# A helical minibinder against LppU

A tryptophan, set in a loop between a histidine and an isoleucine, is the largest residue at this site on LppU, a lipoprotein from Mycobacteroides. Around it run strands that mix greasy and charged side chains.

Target sequence, possibly a single domain of the protein: MSKAECGAPDDNYIVVQQTRNRDECVADVDYKFWSTTADGHEYAVCMDYHWIRDTCLSITKRDSHRVSCDDASQPGREKPVRLVVDTTSLSRCPDGGFAHPVRKFSVCTQTQK

Starting binder, 81 residues: RLLSYTEAASEVHIRISEALERRDKKAAQRIYGAFKAYLFEVPFEEAKRRLLDYVRRKFSPEIYREVKEILERIEVVDERR

This is the structural model for those sequences.
């Protein structure tokens, strides 16, 4: 992944930290990118998925991107249902989702078929 | 300066992390969660108002002042995404 691709203006991610080292990202971020500057210093961008009500993200191991919830050609389509605070688990997410046990919030989603 | 919704949301999260995480990680966590939940439910400027009210009620005056200063510096071009 090039530096230009990571951090490009799109709405798939919200940046939550900018750090000098990737190890400084909070452990439960959804995605991170790191690289080195021309003078050899590492930097890292720590990100969560950008969940928007009534839209879907196609989430794979490689990346995520905004898609129509109805686009059956896209894999891993998740539609956010609610954001639950003060939890470390998905116990309040009957259809699954994404837990953040360090920052203690979970995103309940519904996988689109 | 006016920012896109995504830039503004990112800036708020980054500034809260810079201001609070090393000093009061529990407060930072709760404030992150509350803001994300409000942004999911209401437009950006309303989310800021709700977050400030939440922080005023639940945290120290010092934390409230820091969050208020962060939020006052950040405005969006379009508060809906």
């Amino acid at each position: 992944m090039s530096k230009a691709e990571c951090g490009a203006p799109d709405d798939n991610y919200i940046v939550v930290q900018q750090t000098r080292n990737r190890d400084e990202c909070v452990a439960d971020v959804d995605y991170k990118f790191w690289s080195t500057t021309a003078d050899g210093h590492e930097y890292a961008v720590c990100m969560d998925y950008h969940w928007i009500r009534d839209t879907c993200l196609s989430i794979t191991k490689r990346d995520s991107h905004r898609v129509s919830c109805d686009d059956a050609s896209q894999p891993g389509r998740e539609k956010p249902v609610r954001l639950v605070v003060d939890t470390t688990s998905l116990s309040r997410c009957p259809d699954g989702g994404f837990a953040h046990p360090v920052r203690k919030f979970s995103v309940c989603t519904q996988t689109q078929k | 300066r006016l920012l896109s919704y995504t830039e503004a949301a990112s800036e708020v999260h980054i500034r809260i992390s810079e201001a609070l995480e090393r000093r009061d990680k529990k407060a930072a966590q709760r404030i992150y969660g509350a803001f994300k939940a409000y942004l999911f439910e209401v437009p950006f400027e309303e989310a800021k108002r709700r977050l400030l009210d939440y922080v005023r009620r639940k945290f120290s005056p010092e934390i409230y002042r820091e969050v208020k200063e962060i939020l006052e510096r950040i405005e969006v071009v379009d508060e809906r995404r």

The binder's helix 1 lies along the target strand carrying I14, V15 and V16, while helix 2 reaches toward the target's D48, R53 and the stretch from P80 to L83. Every structure here is a model, and every effect on binding is computed from those models, not measured. Each trial alters the template, meaning the best design so far.

## Helix 2 and its ring

What does F40Q do? The binder's F40, in helix 2, rests against the target's R53, P80, V81 and R82.

Predicted affinity decreases sharply, and the binder can no longer be placed reliably. Proline, valine and the carbon stems of arginines offer a largely nonpolar surface, which a flexible, polar glutamine probably covers poorly. The template keeps F40.

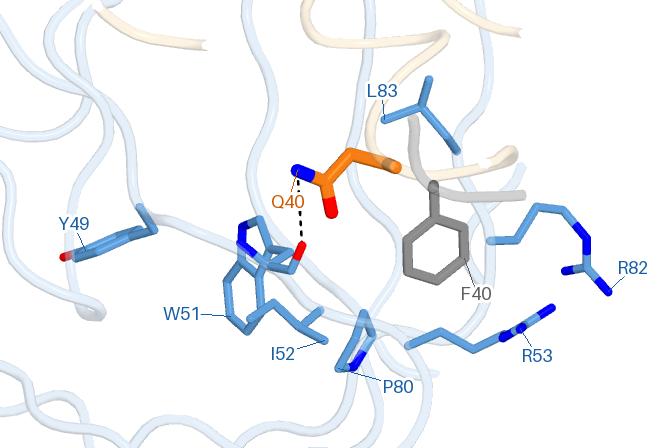
F40Q near the target's W51, R53, P80 and R82, with the old side chain gray, the new one orange and target residues blue. Each close-up shows one of several predicted models, with close polar atoms joined by dashes; the discussion ignores those that don't recur across predictions.

How does H13L/F40G fare? In helix 1, H13 touches the target's V16, while F40 holds the patch just described.

Again there is a large decrease in predicted affinity, with no dependable bound arrangement. Glycine removes the ring and can loosen a helix, which may be explanation enough, but the effect of leucine cannot be separated out. Neither change is kept.

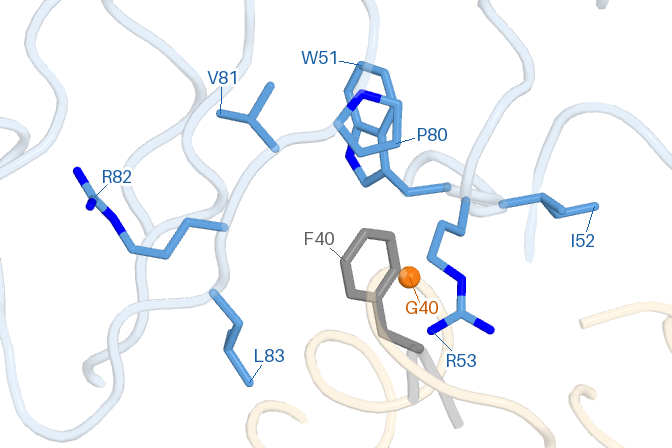
F40G among the target's W51, R53, P80, R82 and L83.

## The interface margins

What follows from R22G? The binder's R22, in helix 1, has no lasting contact with the target.

Predicted affinity increases, and G22 enters the template. The glycine makes no steady contact either, but the binder's R30 now forms a salt bridge with the target's D86. A small shift in how the helices sit could be responsible, though the contacts show no direct link.

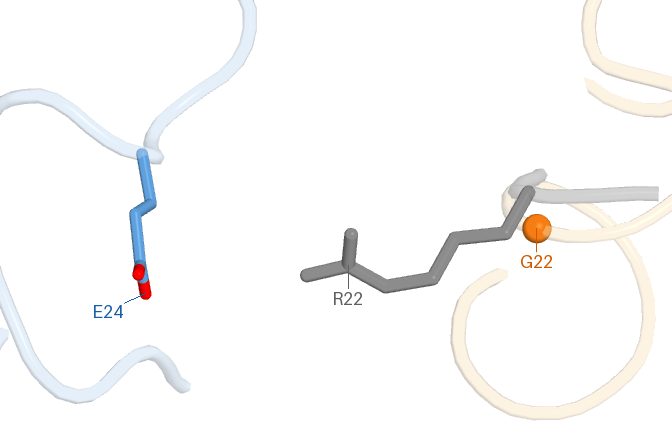
R22G with the target's E24.

What about R81W, at the binder's C-terminal end? R81 lies against the target's I52 and D11, forming a salt bridge with the latter.

This change increases predicted affinity and is carried forward. W81 hydrogen-bonds to the target's D11 and spreads over D11, I52, T55 and R66. The binder's T6 gains a hydrogen bond to D11 and a contact with the target's H50, while its A9 leaves the target's I14. The broad indole plausibly covers more surface while still offering a polar partner to the aspartate.

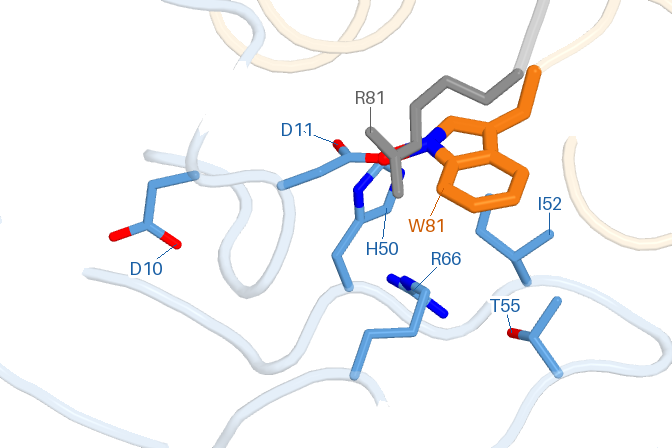
R81W beside the target's D11, I52, T55 and R66.

## The two helices against the target's strands

What is the effect of F40R? In this template, F40 contacts the target's I52, R53 and P80 through L83, and its backbone hydrogen-bonds to R53.

Predicted affinity decreases steeply, and the model finds no convincing placement. Arginine lacks the nonpolar ring and would bring positive charge toward the target's R53 and R82, both likely drawbacks. F40 stays.

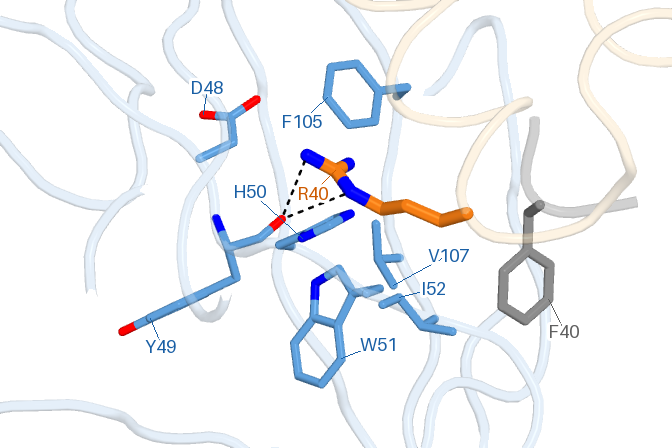
F40R with the target's D48, H50, W51, I52 and F105.

How does helix 1 respond to Y5K/I14F? The binder's Y5 leans on the target's H50, and its I14 on the target's V15 and Q18.

The pair brings a large decrease in predicted affinity and is dropped. Neither new residue holds a steady contact. The binder's A37 reaches the target's L83 and W81 reaches H50, but S10 stops packing against the target's V15 and T6 loses its bond to D11. Helix 1 seems to be unseated, though either change could be the cause.

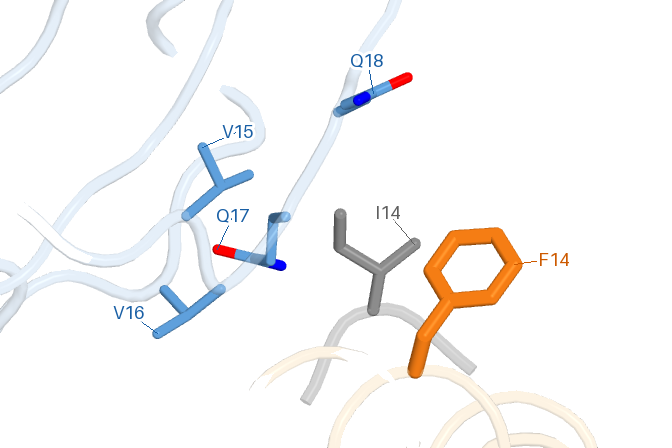
I14F beside the target's V15, V16, Q17 and Q18.

What happens with F40L? Here a smaller hydrophobic residue replaces the ring that spans the target's I52, R53 and P80 through L83.

Predicted affinity decreases greatly, and no trustworthy complex emerges. Being greasy is evidently not enough, and the patch probably needs the reach and flat face of the ring. The template is unchanged.

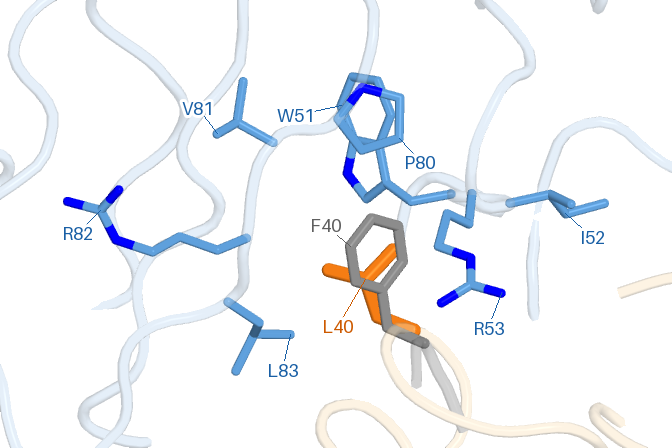
F40L among the target's I52, R53, P80, R82 and L83.

What comes of S10G? The binder's S10, in helix 1, sits against the target's V15 and hydrogen-bonds to its backbone.

The result is a large decrease in predicted affinity, so serine remains. G10 only grazes the target's I14 and V15. The binder's A9 and K36 gain contacts, but its I14 comes off the target's V15 and T6 loses its bond to D11. A small hydroxyl suits an exposed strand backbone, and glycine probably both removes that anchor and makes the helix more flexible.

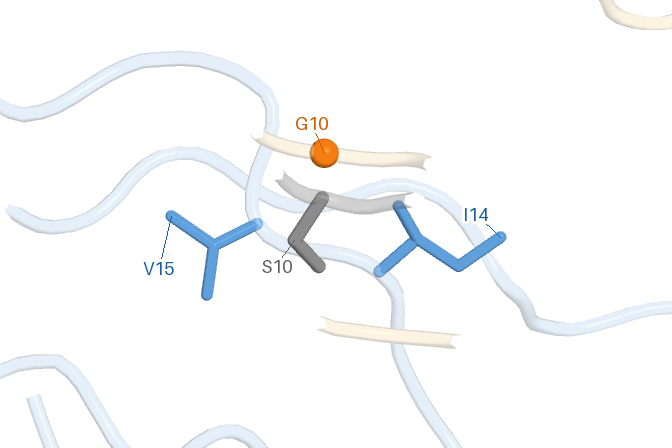
S10G next to the target's I14 and V15.

## The N-terminal loop and the charged rim

How does L3Y turn out? L3 lies in the binder's opening loop and makes no regular contact with the target.

Predicted affinity decreases substantially, and the change is discarded. Y3 finds no steady partner either. The binder's T6 loses its bond to the target's D11, while A9, E21 and F40 gain contacts with the target's I14, Q17 and W51, respectively. These mixed shifts do not explain so large an effect.

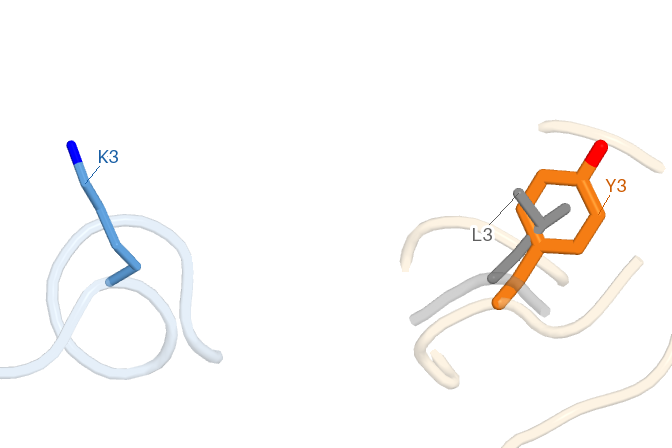
L3Y with the target's K3.

What does E41L do? E41, next to F40 in helix 2, forms a salt bridge with the target's R53.

A steep decrease in predicted affinity follows, and E41 is retained. Leucine hardly reaches R53. The binder's F40 also loses the target's I52 and T6 loses H50, although A9 regains I14. The likely cost is the missing charge pair, which may help hold the neighbouring ring in position.

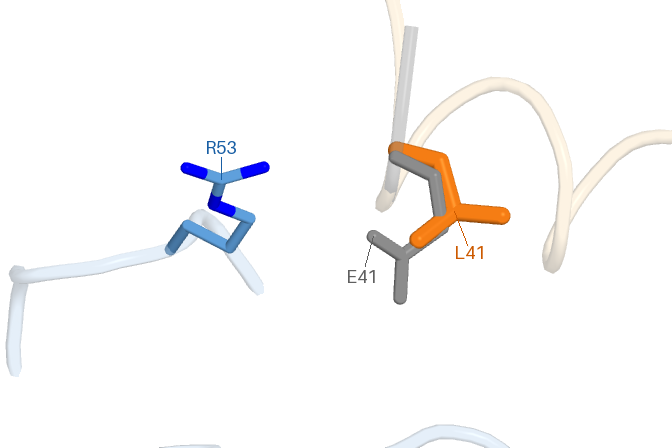
E41L facing the target's R53.

## The face of helix 2 and its neighbours

What is the outcome of K36F/W81R? In helix 2, K36 touches the target's F105 and forms a salt bridge with D48, but sits near the like-charged R103. The binder's W81 covers the target's D11, I52, T55 and R66.

Predicted affinity increases, and both changes join the template. F36 nestles against the target's I14, D48, W51 and F105, while the restored R81 only brushes D11, H50 and I52. The binder's E21 bonds to the target's Q17 and Y32 meets V16, though F40 gives up I52 and V81. Better nonpolar packing and relief of charge repulsion at position 36 are plausible reasons, but this trial isolates neither change.

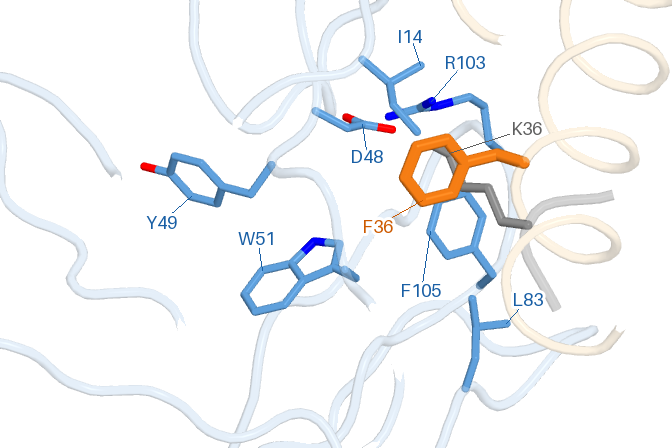
K36F among the target's I14, D48, W51, R103 and F105.

And F40Y, which adds just a hydroxyl? F40 now lies against the target's W51, R53, P80, R82 and L83.

Predicted affinity decreases sharply, so phenylalanine stays. Y40 keeps those neighbours, adds the target's V81, hydrogen-bonds to the backbone of P80, and bonds through its own backbone to R53. Elsewhere some contacts are gained, while the binder's Y32 loses the target's V16 and its bond to Q17. The contacts alone do not account for the result. Taken with the other variants, it suggests a close fit to an unsubstituted ring.

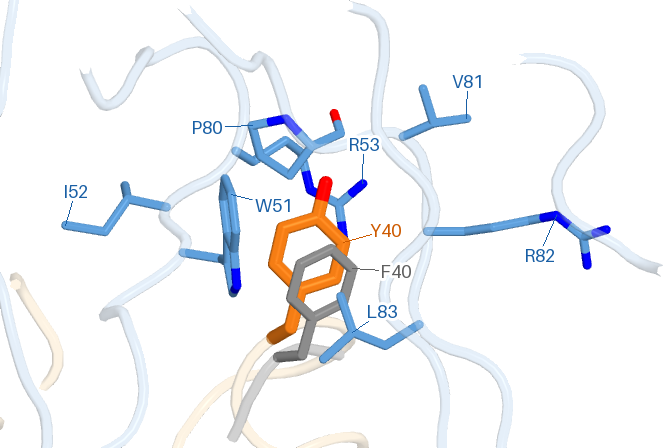
F40Y among the target's W51, R53, P80, V81 and R82.

How does A9W/E21Y/G33D/A37F fare? In helix 1, A9 touches the target's I14 and E21 hydrogen-bonds to Q17. In helix 2, G33 just skims the target's R103 and F105, and A37 meets L83.

Predicted affinity decreases by a wide margin, and the binder has no well-defined position. Every change adds bulk, mostly where small residues face the target, so crowding is a reasonable guess. No single change can be blamed, and none is kept.

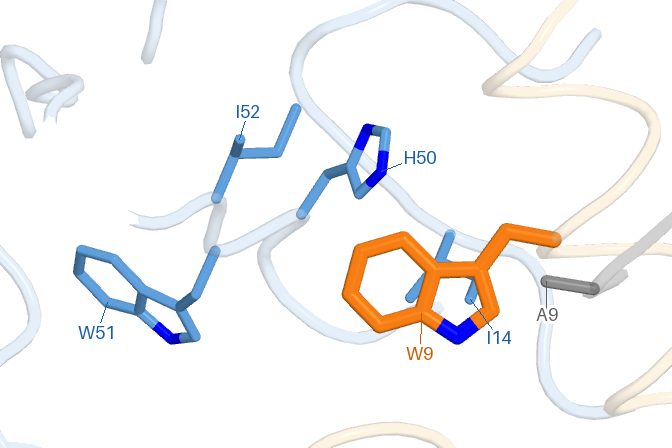
A9W near the target's I14, H50, W51 and I52.

What results from T6S/F36R? T6, in helix 1, hydrogen-bonds to the target's D11, and F36 contacts the target's I14, D48, W51 and F105.

There is a large decrease in predicted affinity, and the template stands. S6 only grazes the target's P9, D11 and H50. R36 forms a salt bridge with the target's D48, bonds to the backbone of Y49 and still touches F105, but leaves I14 and W51. New polar bonds may not repay the lost nonpolar packing, although the serine could also contribute.

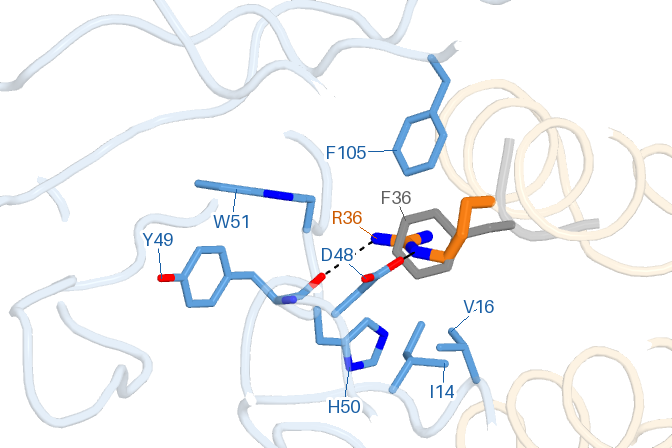
F36R among the target's I14, D48, Y49, W51 and F105.

What about S10F/Q29Y/F40Q/E41S? S10 bonds to the backbone of the target's V15, and Q29, in helix 2, touches the target's V26. F40 fills its patch beside the target's W51, and E41 pairs with R53.

Predicted affinity decreases heavily, leaving no credible docked structure, and the set is dropped. F40Q alone had a similar effect earlier, and the other changes remove the serine hydroxyl and the salt bridge. Nothing can be concluded about Q29Y.

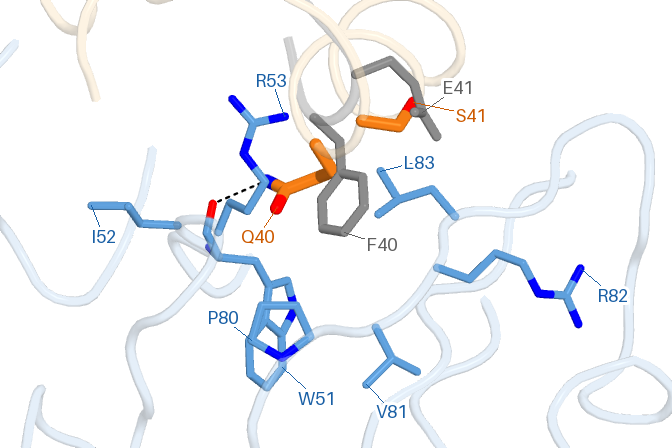
F40Q/E41S beside the target's W51, R53, P80 and R82.

What does T6V/H13S/A37V/E72S do? In helix 1, T6 bonds to the target's D11 and H13 touches V16. In helix 2, A37 meets the target's L83, while E72, in helix 4, has no stable contact.

Predicted affinity increases, and the whole set is adopted. S13 keeps the contact with the target's V16 and hydrogen-bonds to its backbone, and V37 extends across the target's L83, V84, V85 and F105. V6 only skims the target, and S72 stays clear. The binder's S17 gains a bond to the target's Q17, while Y5 loses H50 and F36 loses W51 and F105. The new backbone bond and the fuller packing of valine are likely contributors, but their shares are unknown.

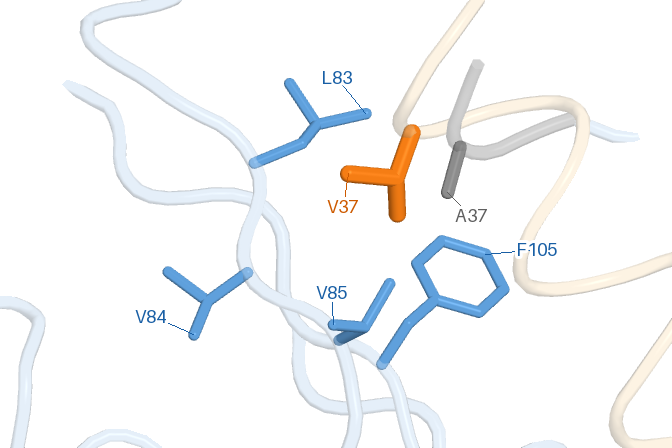
A37V against the target's L83, V84, V85 and F105.

## What LppU wants from a binder

The best design overall differs from the start by T6V/H13S/R22G/K36F/A37V/E72S. Its predicted affinity is far higher, and its interface is modelled with confidence.

Final binder: RLLSYVEAASEVSIRISEALEGRDKKAAQRIYGAFFVYLFEVPFEEAKRRLLDYVRRKFSPEIYREVKEILSRIEVVDERR

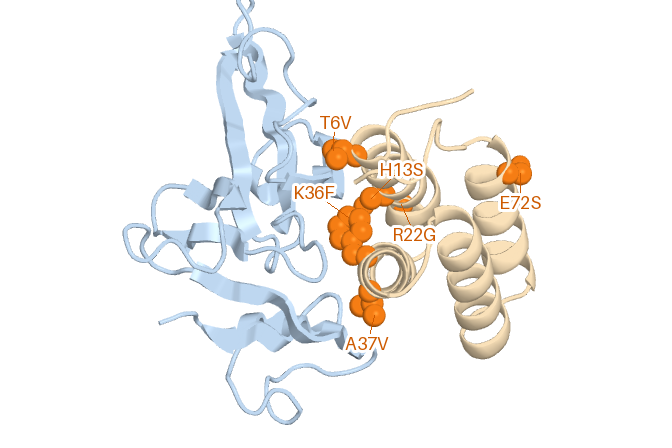
The whole final complex, with the target pale blue, the binder pale orange and side chains that differ from the start as orange spheres.

Above all, the predictions favor phenylalanine at binder position 40, against the target's W51, I52, R53 and P80 through L83. They also favor glutamate at 41, where it can pair with the target's R53, although that bridge is not among the final model's contacts. Along helix 1, they favor serine at 10 to bond with the backbone of the target's V15, with the binder's I14 packed alongside.

With less certainty, since these changes arrived in groups, the predictions favor serine at 13 for the backbone of the target's V16, phenylalanine at 36 over I14, V16 and D48, and valine at 37 against L83 through V85. Around this core, the binder's S17, E21 and Y32 hydrogen-bond to the target's Q17, while R30, Y54 and K58 engage its D86. Glycine at 22 is favored too, apparently indirectly.

The predictions argue against replacing F40, even with leucine or tyrosine, and against stripping the hydroxyl from position 10 or the charge from 41. They also discourage tyrosine at 3 and adding bulk at several closely packed positions at once.